# Side-chain edits in a minibinder against a HIT family protein

The target was a HIT family protein from Xanthomonadales.

Target sequence: MSEFELDPRLAGDSVALADIGAIHVRAMVNAPWPWLVLIPCHPEAVELFDLPAALSAELWSLAYALGPILKREFGADKLNYGALGNVVSQLHLHVIARQVGDPGWPSPVWGRNEPELTPESAADRLLRLQHCLRLL

Starting binder sequence: MRIKFHVDNGETVFEVEAELERVDDNLWKATAYVFDTRTGEEVLATIVLAIRDDERVLAVEVDGKLYFARLDDLRSEIEE

The two are predicted to dock like this:
């Protein structure tokens, strides 16, 4: 039986925040939008239907619970949810807090070359994302 | 506030020791040289500690790139 192994490209582009049940949660850093990635720890999962039903429910229940917390913490006008996988095929669900007028609004964040956060803003961003997870 | 900490970026480990000054309610900052253990050289870094309740995050910027460390690693390395 293979064990779950996080894709190095996801690991390199993000910072680990927590494991909540069987869902590994990471923050995408150096981006102007608050951005979580939810990764179900199931070996060889590529598509949502590769997950056992219980794990799929775990994933979506977590995304559902995080939404209002992220929206309130960051004053978001919208959340964006997405599972693309064209570059990294390992299944991961994006949850992104958006505001009207943020960089690239109303376009999705993918493929954008936006300014990185200052160290102060980045530290604060990560701390606030960790706080959101503790409010679950 | 004085910290002593290691930051691993996958290619090297930076030894960070600095006296941080408060710059906001929840932020402490320093600009200081940190030691790159792979090259044996010091490099200039911006070091930021963010604190909220019991949670702590350290961000270290070197050459425009950010690295982070989490709460549990920080508790044993913070002096005052």
């Amino acid at each position: 039986m293979s064990e779950f192994e996080l894709d190095p490209r996801l690991a390199g582009d993000s910072v680990a925040l927590a494991d909540i049940g069987a869902i590994h949660v990471r923050a995408m850093v150096n981006a102007p939008w608050p951005w979580l990635v939810l990764i179900p720890c199931h070996p060889e999962a590529v598509e949502l239907f590769d997950l056992p039903a219980a794990l799929s429910a775990e994933l979506w229940s977590l995304a559902y619970a995080l939404g209002p917390i992220l929206k309130r913490e960051f004053g978001a006008d919208k959340l964006n949810y997405g599972a693309l996988g064209n570059v990294v095929s390992q299944l991961h669900l994006h949850v992104i807090a958006r505001q009207v007028g943020d960089p690239g609004w109303p376009s999705p964040v993918w493929g954008r070359n936006e300014p990185e956060l200052t160290p102060e803003s980045a530290a604060d961003r990560l701390l606030r994302l960790q706080h959101c997870l503790r409010l679950l | 506030m004085r910290i002593k900490f290691h930051v691993d970026n996958g290619e090297t480990v930076f030894e960070v020791e600095a006296e941080l000054e408060r710059v906001d309610d929840n932020l402490w900052k320093a600009t200081a040289y940190v030691f790159d253990t792979r090259t044996g050289e010091e490099v200039l870094a911006t070091i930021v500690l963010a604190i909220r309740d019991d949670e702590r995050v350290l961000a270290v910027e070197v050459d425009g790139k950010l690295y982070f460390a989490r709460l549990d690693d920080l508790r044993s390395e913070i002096e005052e």

Every gain, loss or lack of change described here was estimated by computation rather than measured, as was every structure.

## 1. K29D and E61Q

The first design combined K29D with E61Q. Binder K29, on strand 3, had formed a salt bridge with target E120, while E61, on strand 5, had rested against target P119. Predicted affinity was essentially unchanged, and the starting sequence remained the current lead. Q61 kept the proline contact, whereas D29 placed a negative charge near target E120. The salt bridge therefore seemed dispensable, unless one edit masked the other.

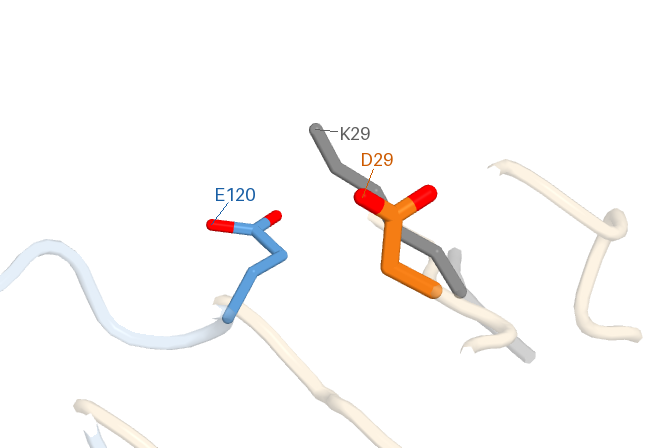
K29D beside target E120, with the old side chain in gray, the new one in orange and the target in blue. In every panel, a dashed line is a polar contact in that particular model; only those that persist from model to model count as bonds in the text.

## 2. V48F

V48F enlarged a strand 4 valine that had nestled against target P119, E120 and A123. Predicted affinity fell sharply. The binder could not be placed reliably, perhaps because the sheet lay too close to the target helix to admit an aromatic ring.

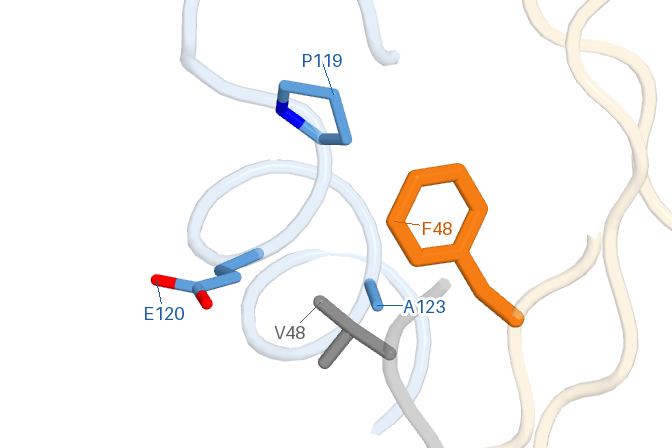
V48F with target P119, E120 and A123.

## 3. E55W and G64S

E55W replaced a strand 5 glutamate that had touched target Q130 and paired with R134, and G64S altered a loop glycine that had grazed target E116. This design was expected to be a much weaker binder. No dependable complex emerged. Lost charge pairing, the bulk of tryptophan or a strained loop could each have contributed.

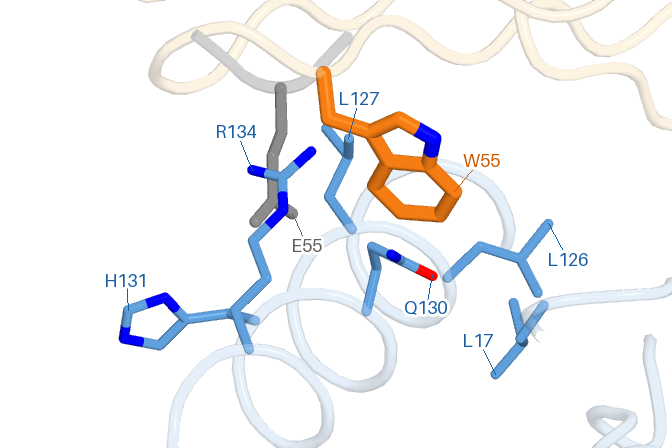
E55W among target L17, L126, L127, Q130, H131 and R134.

## 4. D53E

D53E lengthened a binder loop residue with no persistent target contact. Predicted binding stayed about level, and the edit was not kept. E53 also stayed clear of the target, which probably explained the neutral result, although binder E55 picked up a contact with target H131.

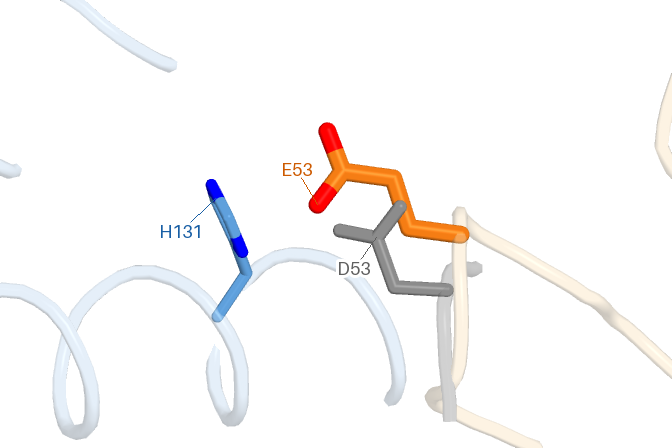
D53E shown with target H131.

## 5. E61V

E61V put valine in place of the binder glutamate lying against target P119. By the model, the design was far less likely to bind. Its placement was uncertain, leaving no contacts to explain the loss. Since glutamine had been tolerated, this position may have preferred a longer, polar side chain, charged or not.

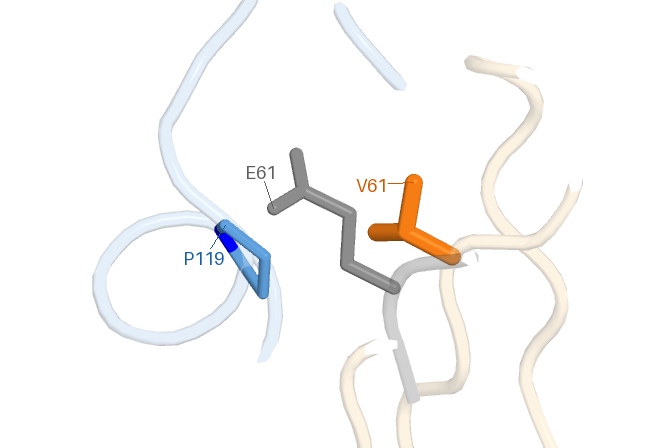
E61V beside target P119.

## 6. E55D and R70L

E55D shortened the binder acid facing target Q130 and R134, while R70L removed a strand 6 arginine that had hydrogen-bonded to the backbone of target L17. Predicted affinity rose, and this design became the current lead. D55 retained the glutamate's contacts, including the salt bridge, and L70 settled against target L17. Nonpolar contact may have been worth more than a hydrogen bond competing with water, although neither edit was tested alone.

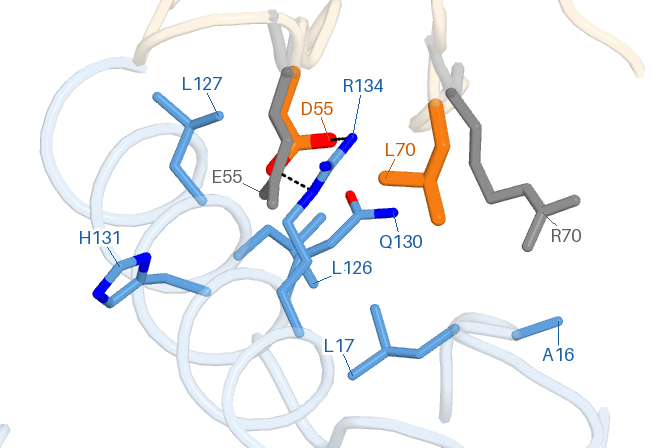
E55D and R70L with target residues including L17, Q130 and R134.

## 7. E61Q

E61Q, now made alone, neutralized the binder side chain next to target P119. The model showed no appreciable change in affinity, so E61 stayed. Q61 still met the proline, and binder L70 additionally reached target V15. The charge at position 61 appeared to matter little.

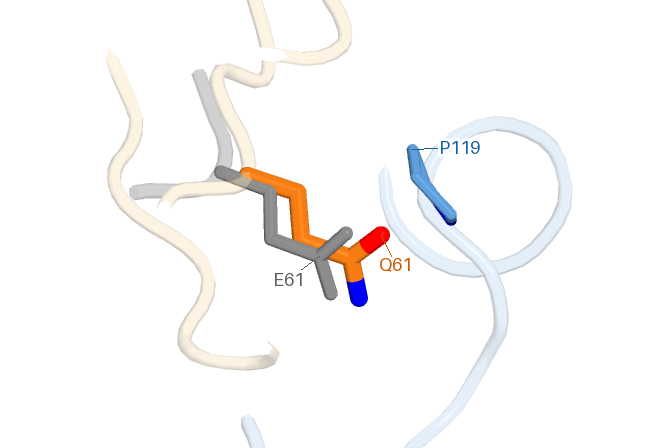
E61Q beside target P119.

## 8. V57Y

V57Y enlarged a strand 5 valine seated among target A123, L126 and L127. The edit was predicted to weaken binding. Y57 touched target L17, L126 and L127 and hydrogen-bonded to Q130, but binder L70 lost target L17, and binder L27 lost target E120. The ring seemed to win its contacts by disturbing the fit elsewhere.

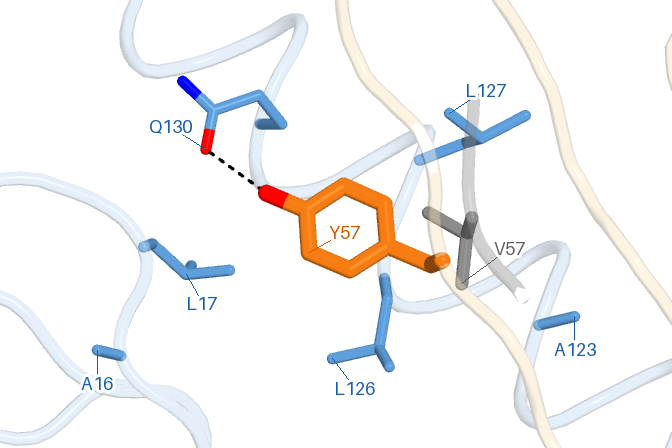
V57Y among target A16, L17, A123, L126, L127 and Q130.

## 9. A59E

A59E introduced an acid on strand 5, where alanine had only brushed target P119 and A123. A large fall in predicted affinity followed. No trustworthy binding geometry was found. A carboxylate would plausibly have been both crowded and poorly hydrated against this nonpolar stretch of helix.

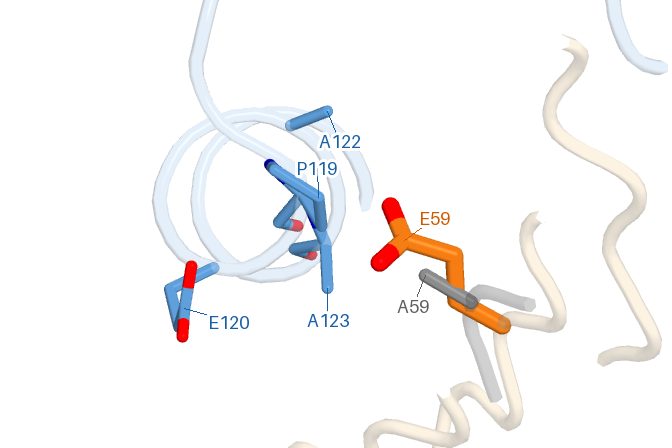
A59E with target P119, E120, A122 and A123.

## 10. K65R and L66V

K65R and L66V changed neighbors on strand 6, where the lysine had made no lasting target contact and the leucine had leaned on target P119. The design was predicted to bind more weakly. R65 remained unengaged, and V66 only skimmed target N30 and P119. Shorter reach at position 66 was a plausible cause, though the edits were not separated.

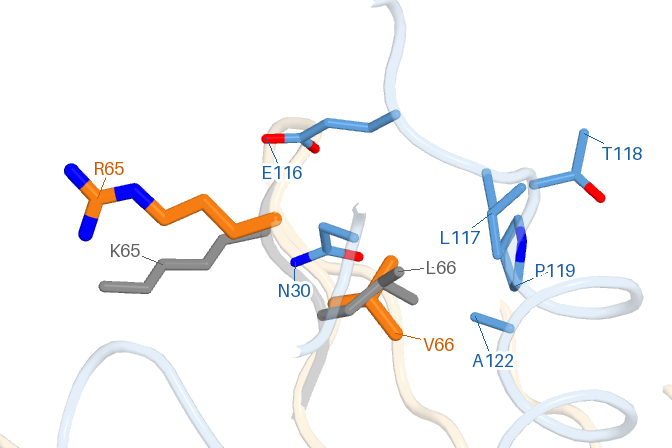
L66V and K65R with target residues including N30, P119 and A122.

## 11. L27F and A50N

L27F altered a strand 3 leucine touching target E120, and A50N a strand 4 alanine facing target A123 and L127. Together they were predicted to weaken binding severely. The model gave no reliable arrangement of the chains. A polar amide may have suited the hydrophobic patch poorly, but the phenylalanine could also have been responsible.

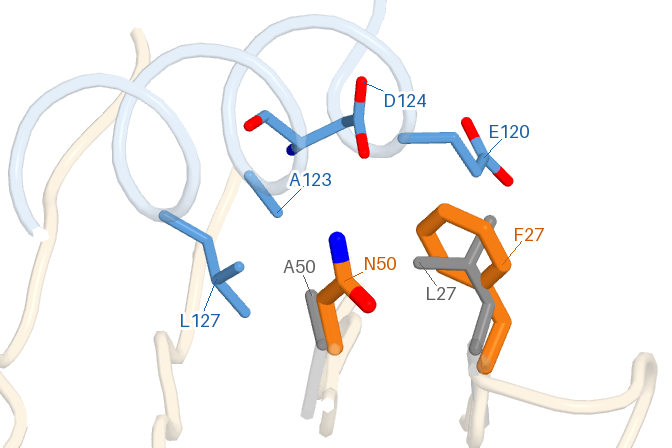
A50N and L27F with target E120, A123, D124 and L127.

## 12. L27V

L27V shortened the same binder leucine beside target E120. Predicted affinity fell. V27 made only glancing contact with the glutamate, suggesting that this position needed length to reach the helix.

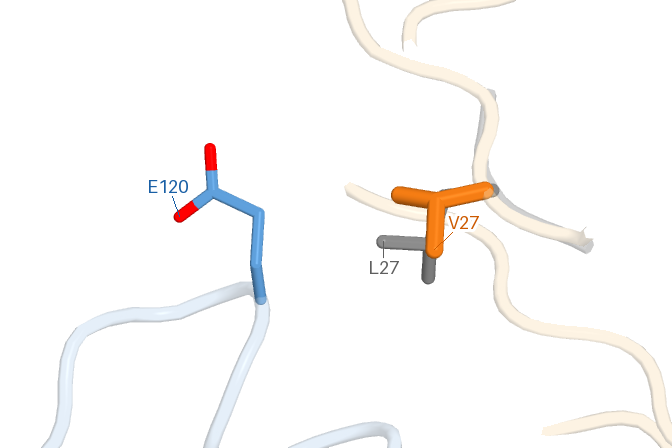
L27V beside target E120.

## 13. R52E and D55N

R52E reversed the charge of a strand 4 arginine that had paired with target E73, touched L127 and H131, and lain near R128. D55N neutralized the binder's partner for target R134. The result was expected to be a weaker binder. E52 touched only target L127, and N55 kept its contacts with target Q130 and R134 without the salt bridge. Either lost charge pair could have mattered.

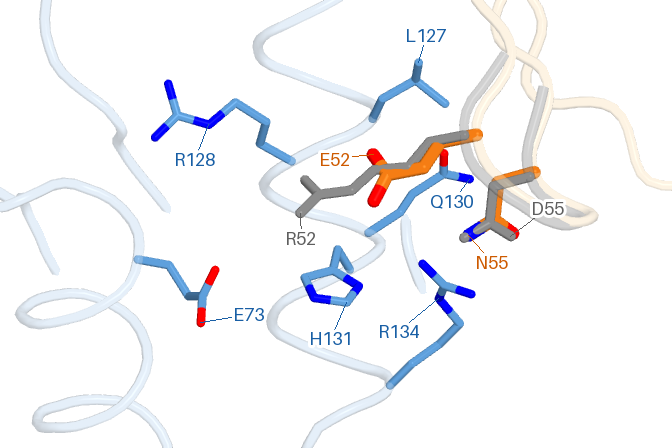
D55N and R52E with target E73, L127, R128, Q130, H131 and R134.

## 14. E61V and L66S

E61V and L66S shortened binder side chains that had both rested on target P119. By the model, this design was less likely to bind. V61 still touched the proline, but S66 scarcely did, and binder V48 lost it. Binder R52 also left target E73 and H131 to pair with D124. Valine could thus be accommodated at position 61, but the pair of edits apparently loosened the fit around the proline.

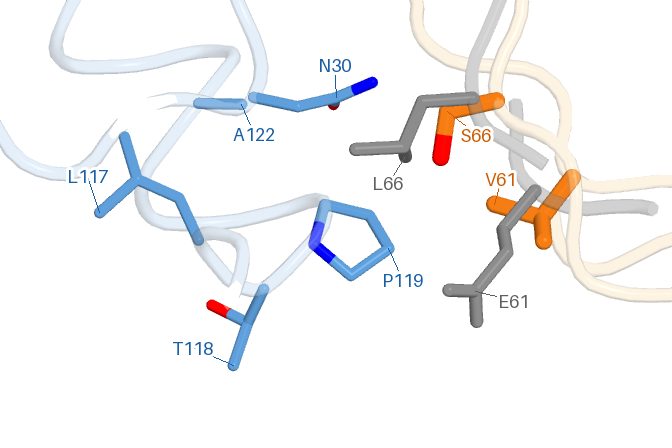
L66S and E61V with target N30, L117, T118, P119 and A122.

## 15. A59M and D72L

A59M extended the binder alanine that had lightly met target P119 and A123, while D72L replaced a loop aspartate at the fringe of target Q130. Predicted affinity fell steeply. M59 pressed against target P119, A122 and A123, and L72 remained peripheral. These contacts alone did not explain the loss. Taken with A59E, it hinted that a long side chain here held the sheet away from the helix, although D72L could not be excluded.

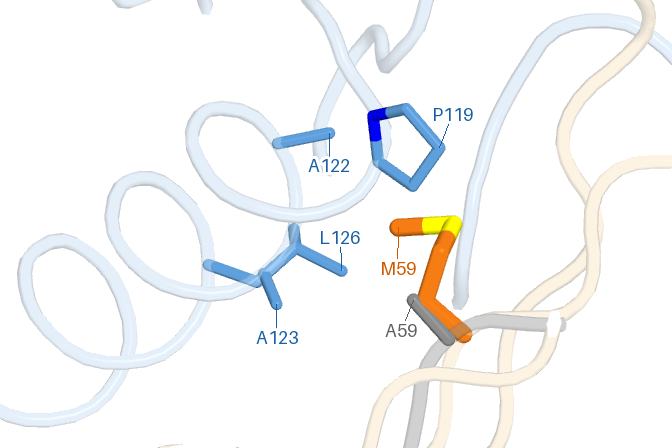
A59M among target P119, A122, A123 and L126.

## 16. F68V

F68V removed a strand 6 ring that had contacted target V15, V29, A122 and L126. The design was predicted to bind much more tightly and became the current lead. V68 kept all of those partners except V15. Binder A59 now sat against target P119 and binder L66 reached target A122, while A50 lost contact with target A123 and D55 fitted less closely against target R134. The smaller hydrophobic residue probably let the sheet settle nearer the start of the helix.

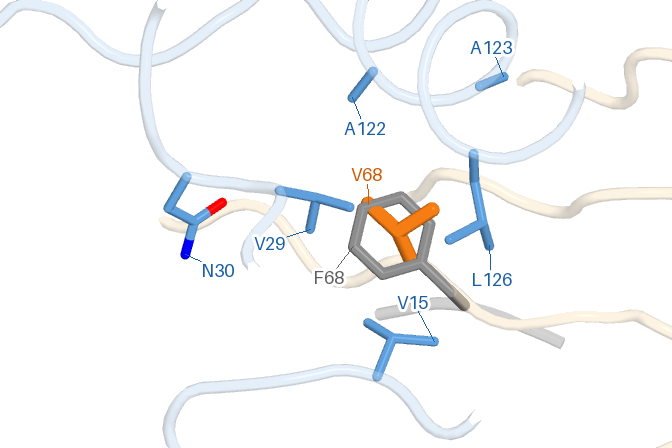
F68V among target V15, V29, N30, A122, A123 and L126.

## 17. N9F and L27M

N9F changed a binder loop residue with no consistent target contact, and L27M replaced the leucine against target E120. Predicted affinity rose, and both edits passed into the current lead. F9 stayed off the interface and M27 kept the glutamate contact, while binder L70 lost a contact with target L126. The contacts offered no clear explanation. Methionine's flexible reach would fit the loss seen with valine, but its effect was not isolated.

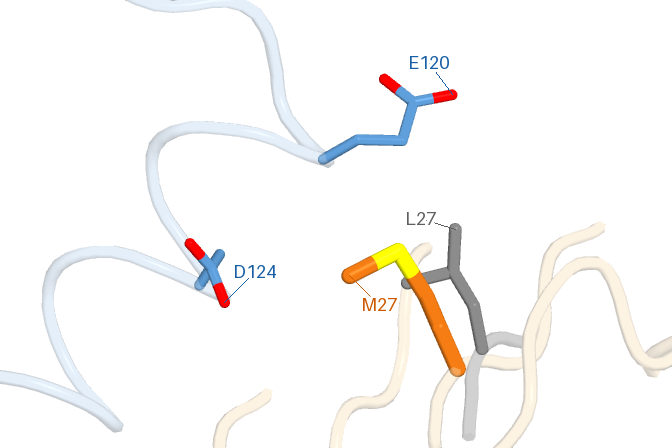
L27M with target E120 and D124.

## 18. D55W and V68Y

D55W replaced the binder aspartate engaging target Q130 and R134, and V68Y the valine against target V29 and L126. This design was expected to be a far weaker binder than the current lead. W55 touched only target Q130, leaving binder D54 to pair with R134. Y68 met target V29 and A122 and hydrogen-bonded to the backbone of N30, but lost L126. Restoring a ring may have undone the closer fit, though tryptophan at position 55 had also accompanied a large loss earlier.

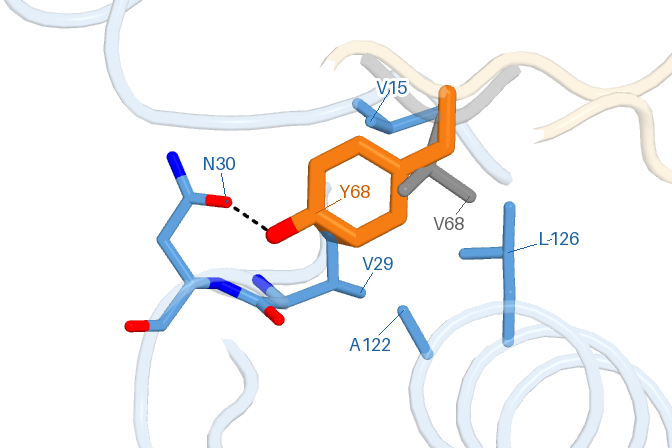
V68Y among target V15, V29, N30, A122 and L126.

## The final design and what the predictions favored

Design 17 was the best overall. It carried N9F, L27M, E55D, F68V and R70L, had a confidently modelled interface, and was predicted to bind far more tightly than the starting binder.

Final binder sequence: MRIKFHVDFGETVFEVEAELERVDDNMWKATAYVFDTRTGEEVLATIVLAIRDDDRVLAVEVDGKLYVALLDDLRSEIEE

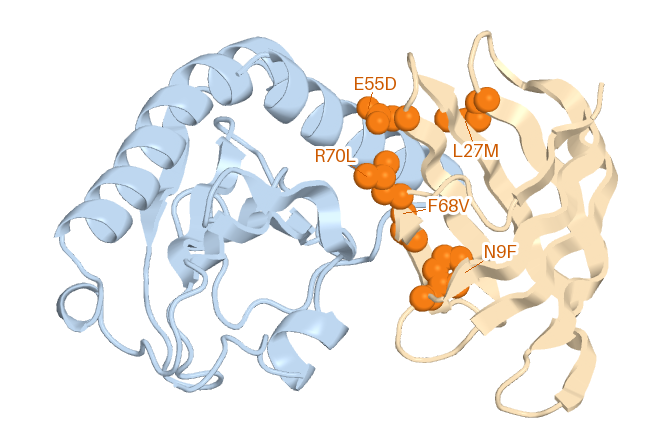
The final complex, with the target in pale blue, the binder in pale orange and side chains that differ from the start as orange spheres.

The predictions favored a sheet of compact nonpolar side chains laid against the target helix running from P119 to R134. Binder V48, A50, V57, A59 and V68 formed its center, and valine in place of phenylalanine at position 68 gave the clearest gain from a single edit. The margins called for more reach. Around target P119, binder T46 was joined by leucine at 66 and either glutamate or glutamine at 61. Methionine or leucine suited binder position 27, facing target E120, and leucine suited position 70, facing target L17.

At the far end of the helix, the favored designs kept an acid at binder position 55 for target R134, and arginine at 52 against target L127 and H131. The salt bridge from binder K29 to target E120 appeared less important.

The predictions argued against aromatic rings at binder positions 48, 57 and 68, glutamate at 59, and valine at 27 or 61. Less directly, paired edits cautioned against asparagine at 50, tryptophan at 55, methionine at 59 and shorter residues at 66. Overall, they favored a close, even fit across the sheet over extra contacts from any one bulky side chain.